Editing a minibinder against a Mycolicibacterium ESAT-6-like protein

The target was an ESAT-6-like protein from Mycolicibacterium.

Target sequence: MAGVLRMQIEETVTTAQSLANRADDLGRELADIARNWSDLTGTWIGKAGSAYEAAWDEWHQDAKVVVAVLQEHSSLLVQSAALLAEHEDRASSALGRVHDSGEPT

Starting binder: MKRILRAVQILRRLFRRLKKIIKAMKSSPDDPDDESESKAEALPGILAELREALRDFVRRARR

Structure prediction before any mutation:
């Protein structure tokens, strides 16, 4: 039981770190997309770009929100995993003591 | 948690697809004229589809 819970905690930490890394990657990809968009529309002289700018701006704002939510979510998951790991260390020590002191094989 | 990681994978694919489209449009500015404008005319529809995918992600994440 203690080994299964510790394994779940380790998976949670790994998942939270993976989510944080992926959220950061998405943020960098979004910045790169925005740079490429700016380069592209900089070559569009005149009026053709204004309709596309509205669609882009709407998408870009929504994408920024999604990235920010992912980054916040990953931060909360890291915090939760740290609390679970601290709790598991206490529970594991208590179980180890009962196991050692109470029941020789 | 796995649901969120799967949604992130979908978003990553969509971001990469959009980036590829924009880069393709950038690398053809000197191309015979109409090809760049034809891709540009398709772009608002592509952005709308991607926006709906982002909104669907937000709806799923809130649940």

All structures and binding effects here were computed, and would need experiments to confirm them.

1. There was reason to expect that p.Leu11Asp + p.Leu18Phe + p.Ile22Trp made binding much weaker than in the starting design. On the binder's first helix, Leu11 had grazed target Leu26 and Val66, Leu18 had met target Ile33 and Trp59, and Ile22 had rested against target Asn36, Trp37 and Leu40. The mutant could not be placed reliably. A charge and two bulky rings may have suited this largely hydrophobic surface poorly, but their effects could not be separated.

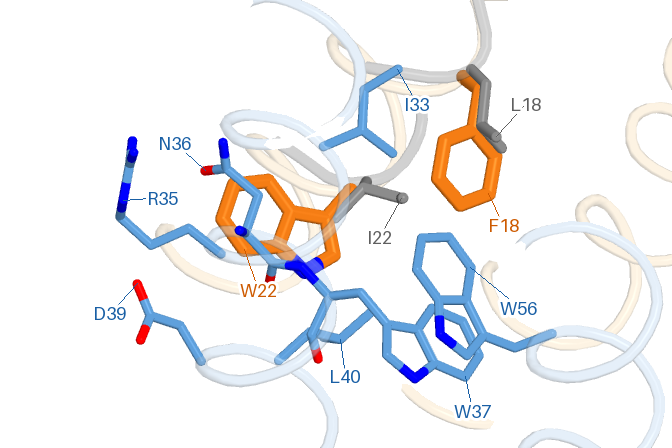
Edits p.Ile22Trp and p.Leu18Phe laid onto the earlier pose, with old side chains gray, new ones orange, and target residues including Ile33, Asn36, Trp37 and Leu40 blue. Only one of the repeated predictions is pictured each time, with dashes for its possible hydrogen bonds; the discussion ignores those that don't recur across predictions.

2. As a result of p.Lys19Asn, predicted affinity was gained. Binder Lys19, on the first helix, had formed salt bridges with target Glu29 and Asp32. Asparagine hydrogen-bonded to both and to target Asn36 while staying against target Ile33, and binder Lys23 took up a salt bridge to target Asp32. The short amide apparently fitted this polar patch better. This mutant became the current lead.

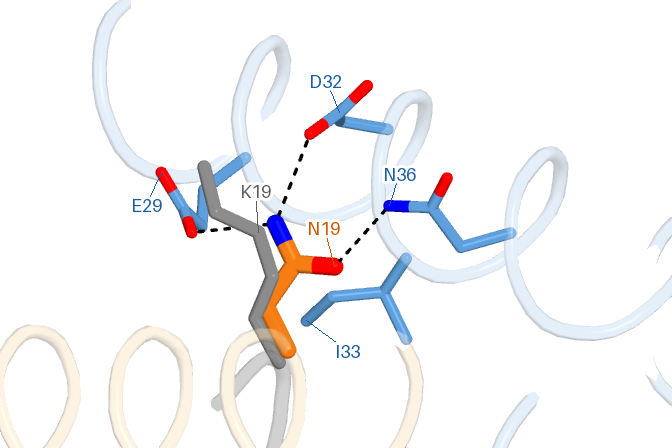
Edit p.Lys19Asn beside target Glu29, Asp32, Ile33 and Asn36.

3. Relative to the current lead, p.Pro29Lys was predicted to be neutral for binding. Proline, in the binder's loop, had no lasting partner, whereas lysine reached target Leu40 and Trp44. The added contact brought no evident benefit, and the lead stood.

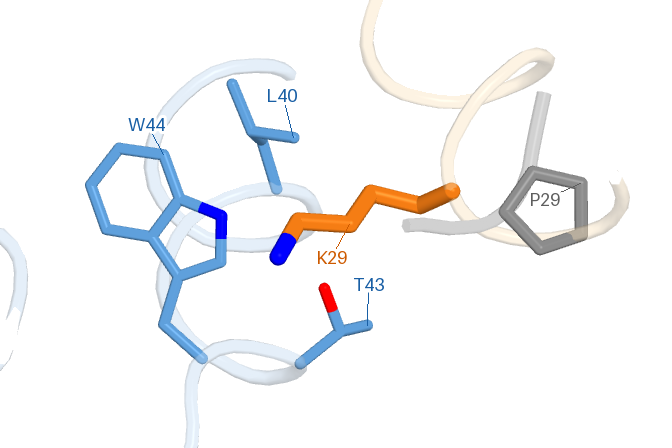
Edit p.Pro29Lys with target Leu40, Thr43 and Trp44.

4. With p.Met25Ile + p.Pro44Ala + p.Arg62Ala applied, binding was expected to stay flat. On the binder's first helix, Ile25 kept methionine's contact with target Leu40 but lost target Trp44. On the second, Ala44 still met target Tyr52, while Ala62 gave up a faint touch on target Val69. Binder Asp33 gained a salt bridge to target Lys47, and binder Ala40 lost its backbone hydrogen bond to target Tyr52. Gains and losses may have cancelled, and the edits were dropped.

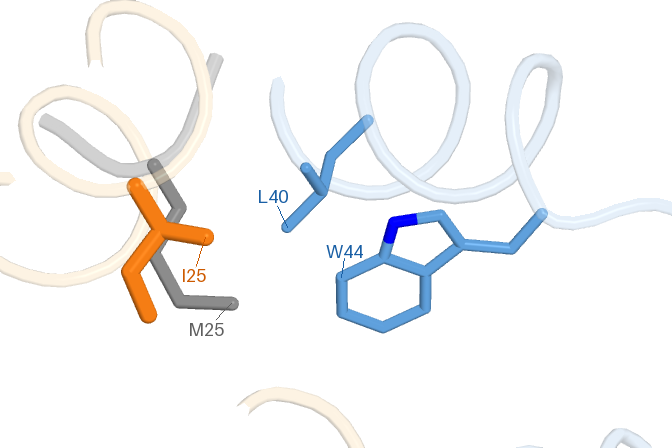
Edit p.Met25Ile with target Leu40 and Trp44.

5. For p.Asp30Asn, the model expected binding to hold. The aspartate in the binder's loop had only brushed target Thr43, and asparagine found no regular partner. That charge seemed to matter little, and the lead was unchanged.

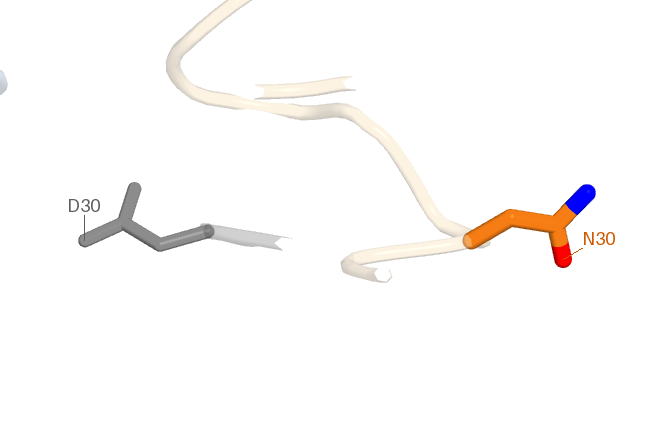
Edit p.Asp30Asn, with the old binder laid onto the new pose and no target residue near enough to draw.

6. The predicted effect of p.Arg16Lys on binding was negligible. Both side chains lay against target Glu29 from the binder's first helix. Lysine added a salt bridge there, and binder Arg12 gained one with target Asp25. Such pairs may earn little where water competes for the charges. The edit was not kept.

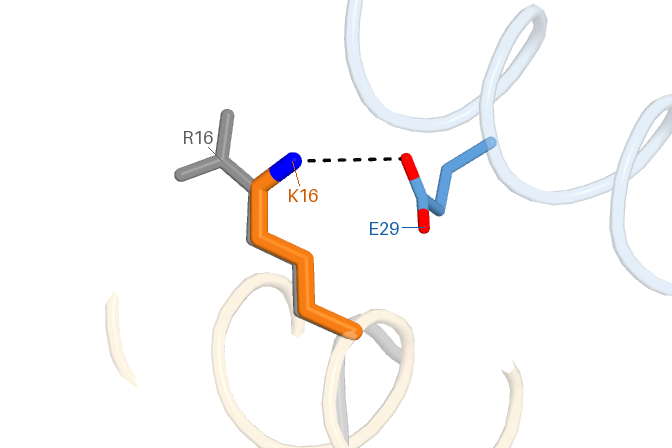
Edit p.Arg16Lys beside target Glu29.

7. There was reason to expect that p.Ile22Ser made binding far weaker. Binder Ile22 had nestled against target Asn36, Trp37 and Leu40, and with serine no dependable complex emerged. Because this edit stood alone, it marked the position as important: a small polar side chain presumably could not cover the target's tryptophan and leucine. Isoleucine stayed.

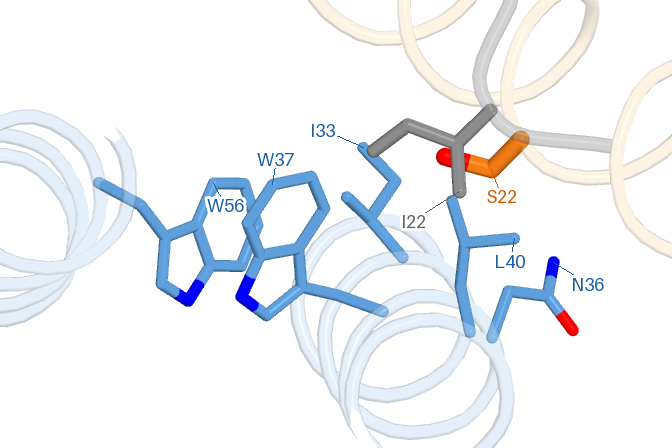
Edit p.Ile22Ser among target Ile33, Asn36, Trp37, Leu40 and Trp56.

8. As a result of p.Lys26Asp, computed affinity was lost. Late in the binder's first helix, Lys26 had made a hydrogen bond to target Asn36 and a salt bridge to target Asp39. Aspartate kept only the contact with target Leu40, and probably suffered from bringing a negative charge near an acidic partner. Lysine was retained.

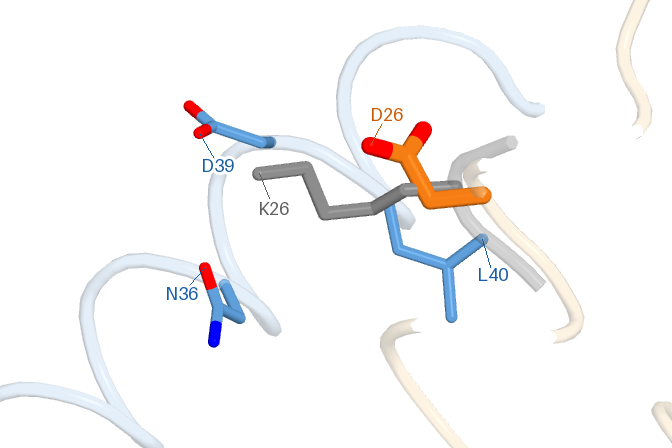
Edit p.Lys26Asp with target Asn36, Asp39 and Leu40.

9. In the model, p.Glu41Gln was likely neutral for binding relative to the current lead. The glutamate, on the binder's second helix, had skimmed target Tyr52, and glutamine made no persistent contact. The position appeared peripheral, and the edit was set aside.

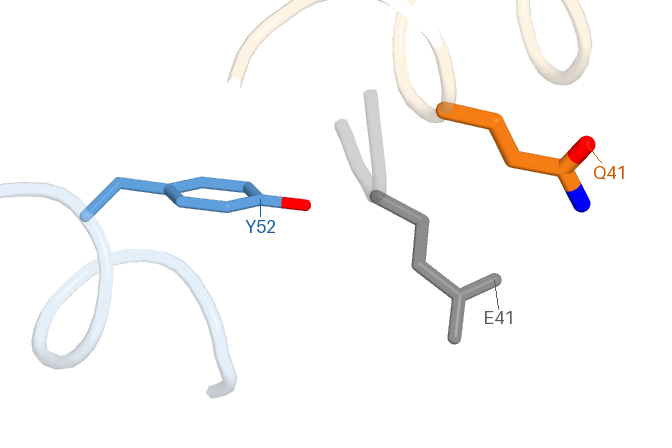
Edit p.Glu41Gln near target Tyr52.

10. With p.Leu47Arg in the binder, binding was predicted to go down sharply. From the second helix, leucine had pressed against target Ala55, Trp56 and Trp59. The mutant had no trustworthy bound arrangement, plausibly because a long, charged side chain was costly to bury in that hydrophobic patch. The lead kept its leucine.

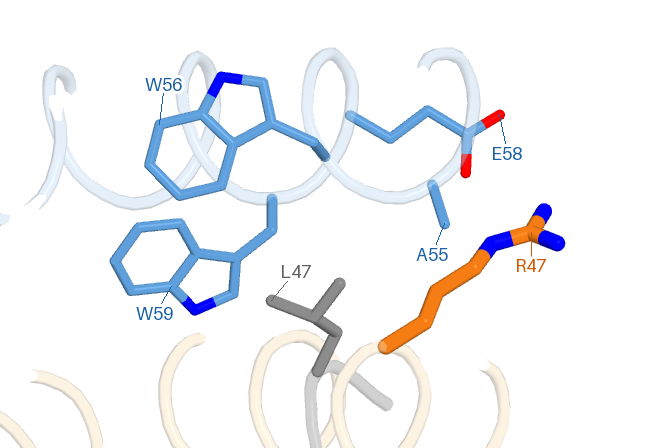
Edit p.Leu47Arg laid onto the earlier pose, with target Ala55, Trp56, Glu58 and Trp59.

11. For p.Val8Met + p.Ile22Val + p.Leu47Asn, the model expected binding to fall steeply. Binder Val8, early in the first helix, had touched target Arg22 and Leu70, while binder Ile22 and Leu47 had covered the patches around target Trp37 and Trp59. No convincing complex remained. Losing hydrophobic bulk at those two positions would fit mutants 7 and 10, but no single edit could be blamed, and none was kept.

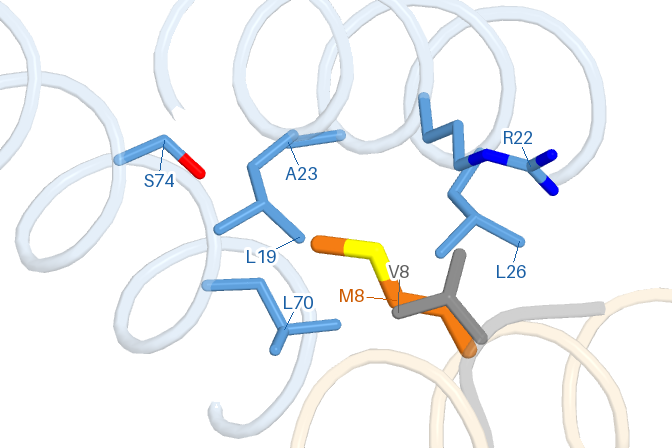
Edit p.Val8Met amid target residues including Leu19, Arg22, Leu26 and Leu70.

12. The computed verdict on p.Glu41Asn was no appreciable effect on binding. Like glutamine before it, asparagine lost the binder's marginal contact with target Tyr52. Elsewhere, binder Leu5 gained a backbone hydrogen bond with target Arg22, but the lead did not change.

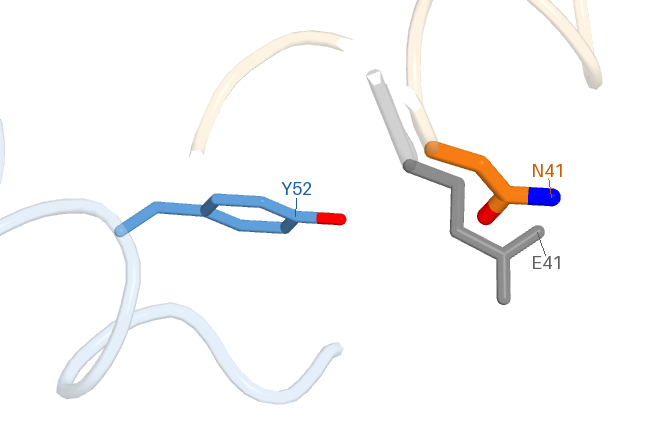
Edit p.Glu41Asn near target Tyr52.

13. There was reason to expect that p.Phe15Trp made binding stronger. Midway along the binder's first helix, phenylalanine had sat among target Leu26, Glu29, Leu30, Ile33 and Trp59. Tryptophan kept these neighbours and also reached target Ala63, suggesting that its larger ring filled the space between the target's helices more fully. Binder Arg12 gained a salt bridge with target Asp25, although binder Leu50 left target Trp59. This mutant became the current lead.

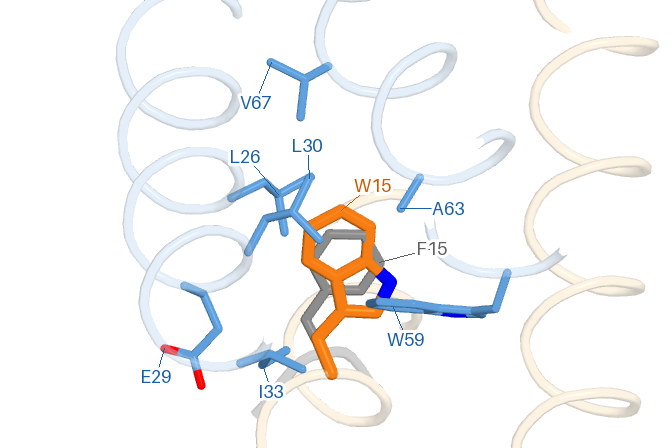
Edit p.Phe15Trp amid target residues including Leu26, Leu30, Ile33, Trp59 and Ala63.

14. As a result of p.Leu18Ile, modelled affinity was lost. Binder Leu18 had spanned target Ile33 and Trp59, but isoleucine met only the tryptophan. Binder Leu47 also lost target Trp37 and Trp56. Branching closer to the backbone may have disturbed the local fit despite the unchanged size, and leucine stayed.

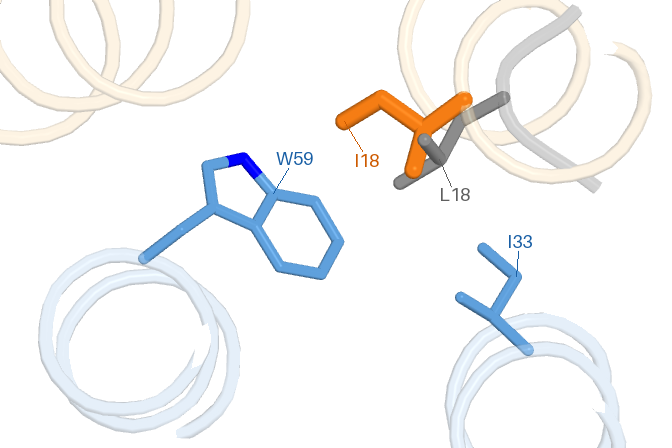
Edit p.Leu18Ile with target Ile33 and Trp59.

15. Relative to the current lead, p.Val8Ser was predicted to benefit binding. Binder Val8 had leaned on target Arg22, Leu26 and Leu70. Serine gave up target Leu26 but added a hydrogen bond to the arginine, which also gained a backbone hydrogen bond with binder Leu5. Binder Met1 and Ile4 picked up target His73. A small hydroxyl-bearing residue seemed to suit this partly polar site, and the mutant took over as lead.

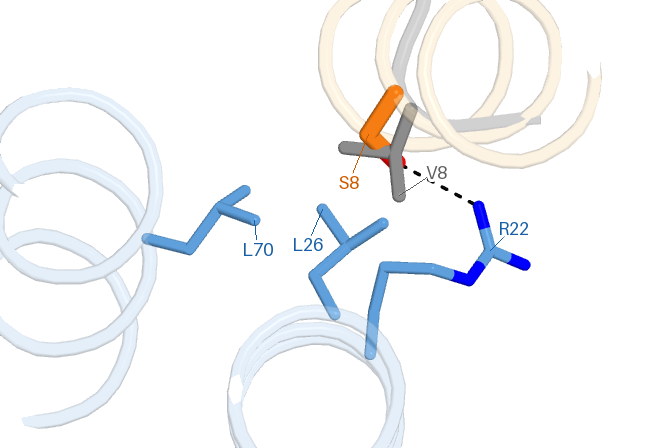
Edit p.Val8Ser beside target Arg22, Leu26 and Leu70.

16. With p.Pro29Lys applied to this newer lead, binding was expected to stay flat. This time neither residue in the binder's loop held a consistent contact with the target. The result echoed mutant 3, and the lead stood.

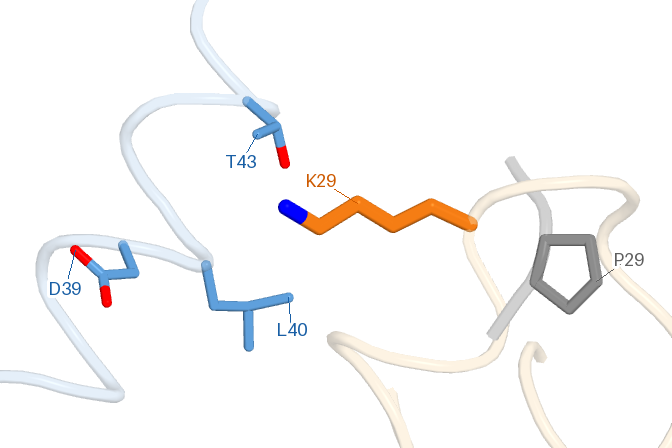
Edit p.Pro29Lys with target Asp39, Leu40 and Thr43.

17. For p.Arg12Leu + p.Pro29Lys + p.Leu54Ala, the model expected binding to rise. Binder Arg12 had paired with target Asp25 but lay near the like charge of target Arg22. Leucine instead lay along target Asp25, Leu26 and Glu29, and binder Gln9 gained a hydrogen bond to target Arg22. Binder Lys29 touched target Thr43. On the binder's second helix, Ala54 kept target Asp62 but lost target Trp59, Ala63 and Val66. Relief of charge repulsion was a plausible explanation, though only the loop edit had been tried alone, without effect. All three entered the current lead.

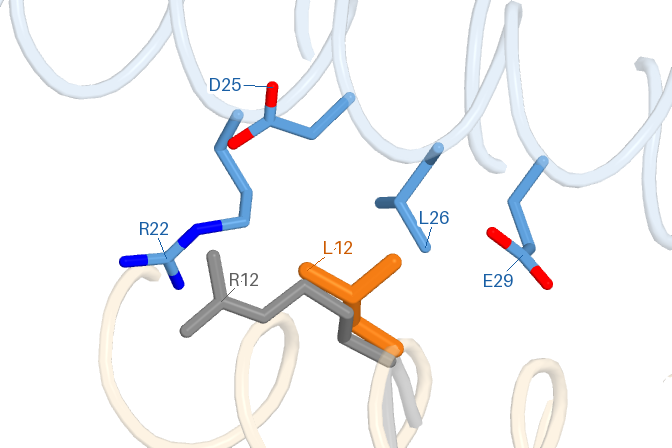
Edit p.Arg12Leu with target Arg22, Asp25, Leu26 and Glu29.

18. The prediction for p.Leu5Phe was essentially no effect on binding. Near the start of the binder's first helix, phenylalanine preserved leucine's contacts with target Ser18 and Leu19 and the backbone hydrogen bond with target Arg22. It also rested against that arginine, but the extra bulk apparently offered little and was not carried forward.

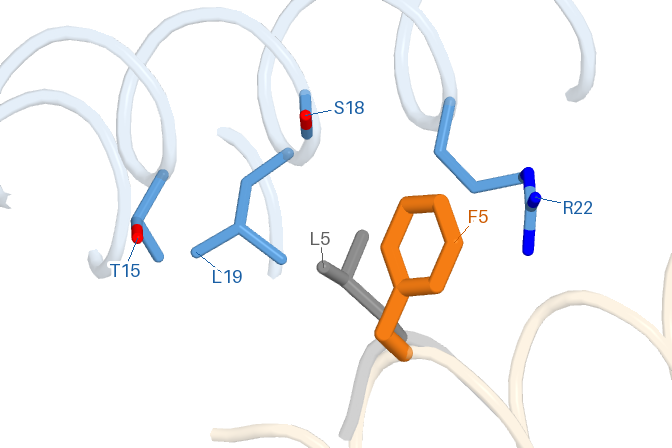
Edit p.Leu5Phe with target Thr15, Ser18, Leu19 and Arg22.

19. There was reason to expect that p.Ala61Val made binding neither stronger nor weaker. Near the end of the binder's second helix, alanine had made a backbone hydrogen bond with target His73. Valine instead sat against target Val69 and His73, perhaps an even trade. The lead was retained.

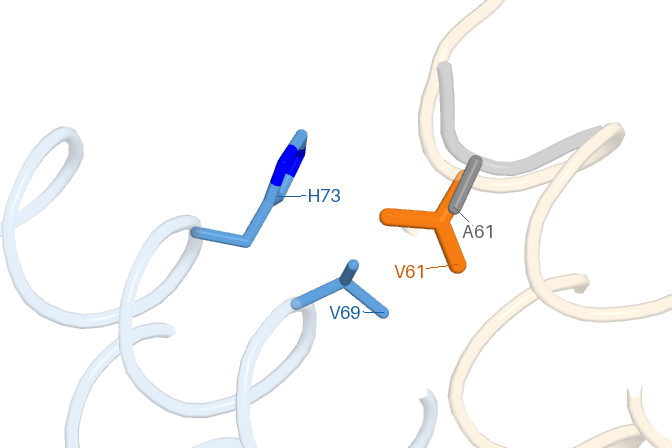
Edit p.Ala61Val beside target Val69 and His73.

The best design overall was mutant 17, which carried p.Val8Ser + p.Arg12Leu + p.Phe15Trp + p.Lys19Asn + p.Pro29Lys + p.Leu54Ala. It was predicted to bind far better than the starting design, and its interface was modelled with confidence.

Final binder: MKRILRASQILLRLWRRLNKIIKAMKSSKDDPDDESESKAEALPGILAELREAARDFVRRARR

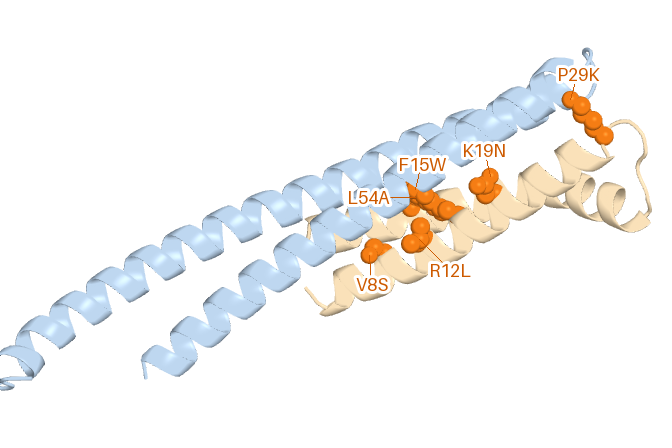
The whole final complex, with the target pale blue, the binder pale orange, and side chains that differ from the start as orange spheres.

The predictions favored a closely fitted hydrophobic centre. Binder Trp15 supplied a large ring against target Leu26, Leu30, Trp59 and Ala63, while binder Leu18, Ile22 and Leu47 covered the surface around target Ile33, Trp37, Leu40 and Trp56. Around that centre they favored matched polar groups: binder Ser8 for target Arg22, binder Asn19 for target Glu29, Asp32 and Asn36, and positively charged binder Lys26 for target Asp39. Uncharged Leu12 and small Ala54 in the binder were supported only as part of a combination.

The predictions argued against a small polar residue at binder position 22, arginine at 47, isoleucine at 18 and an acid at 26. The substitutions tried at binder positions 5, 16, 29, 30, 41 and 61 made little computed difference on their own, even when they added contacts.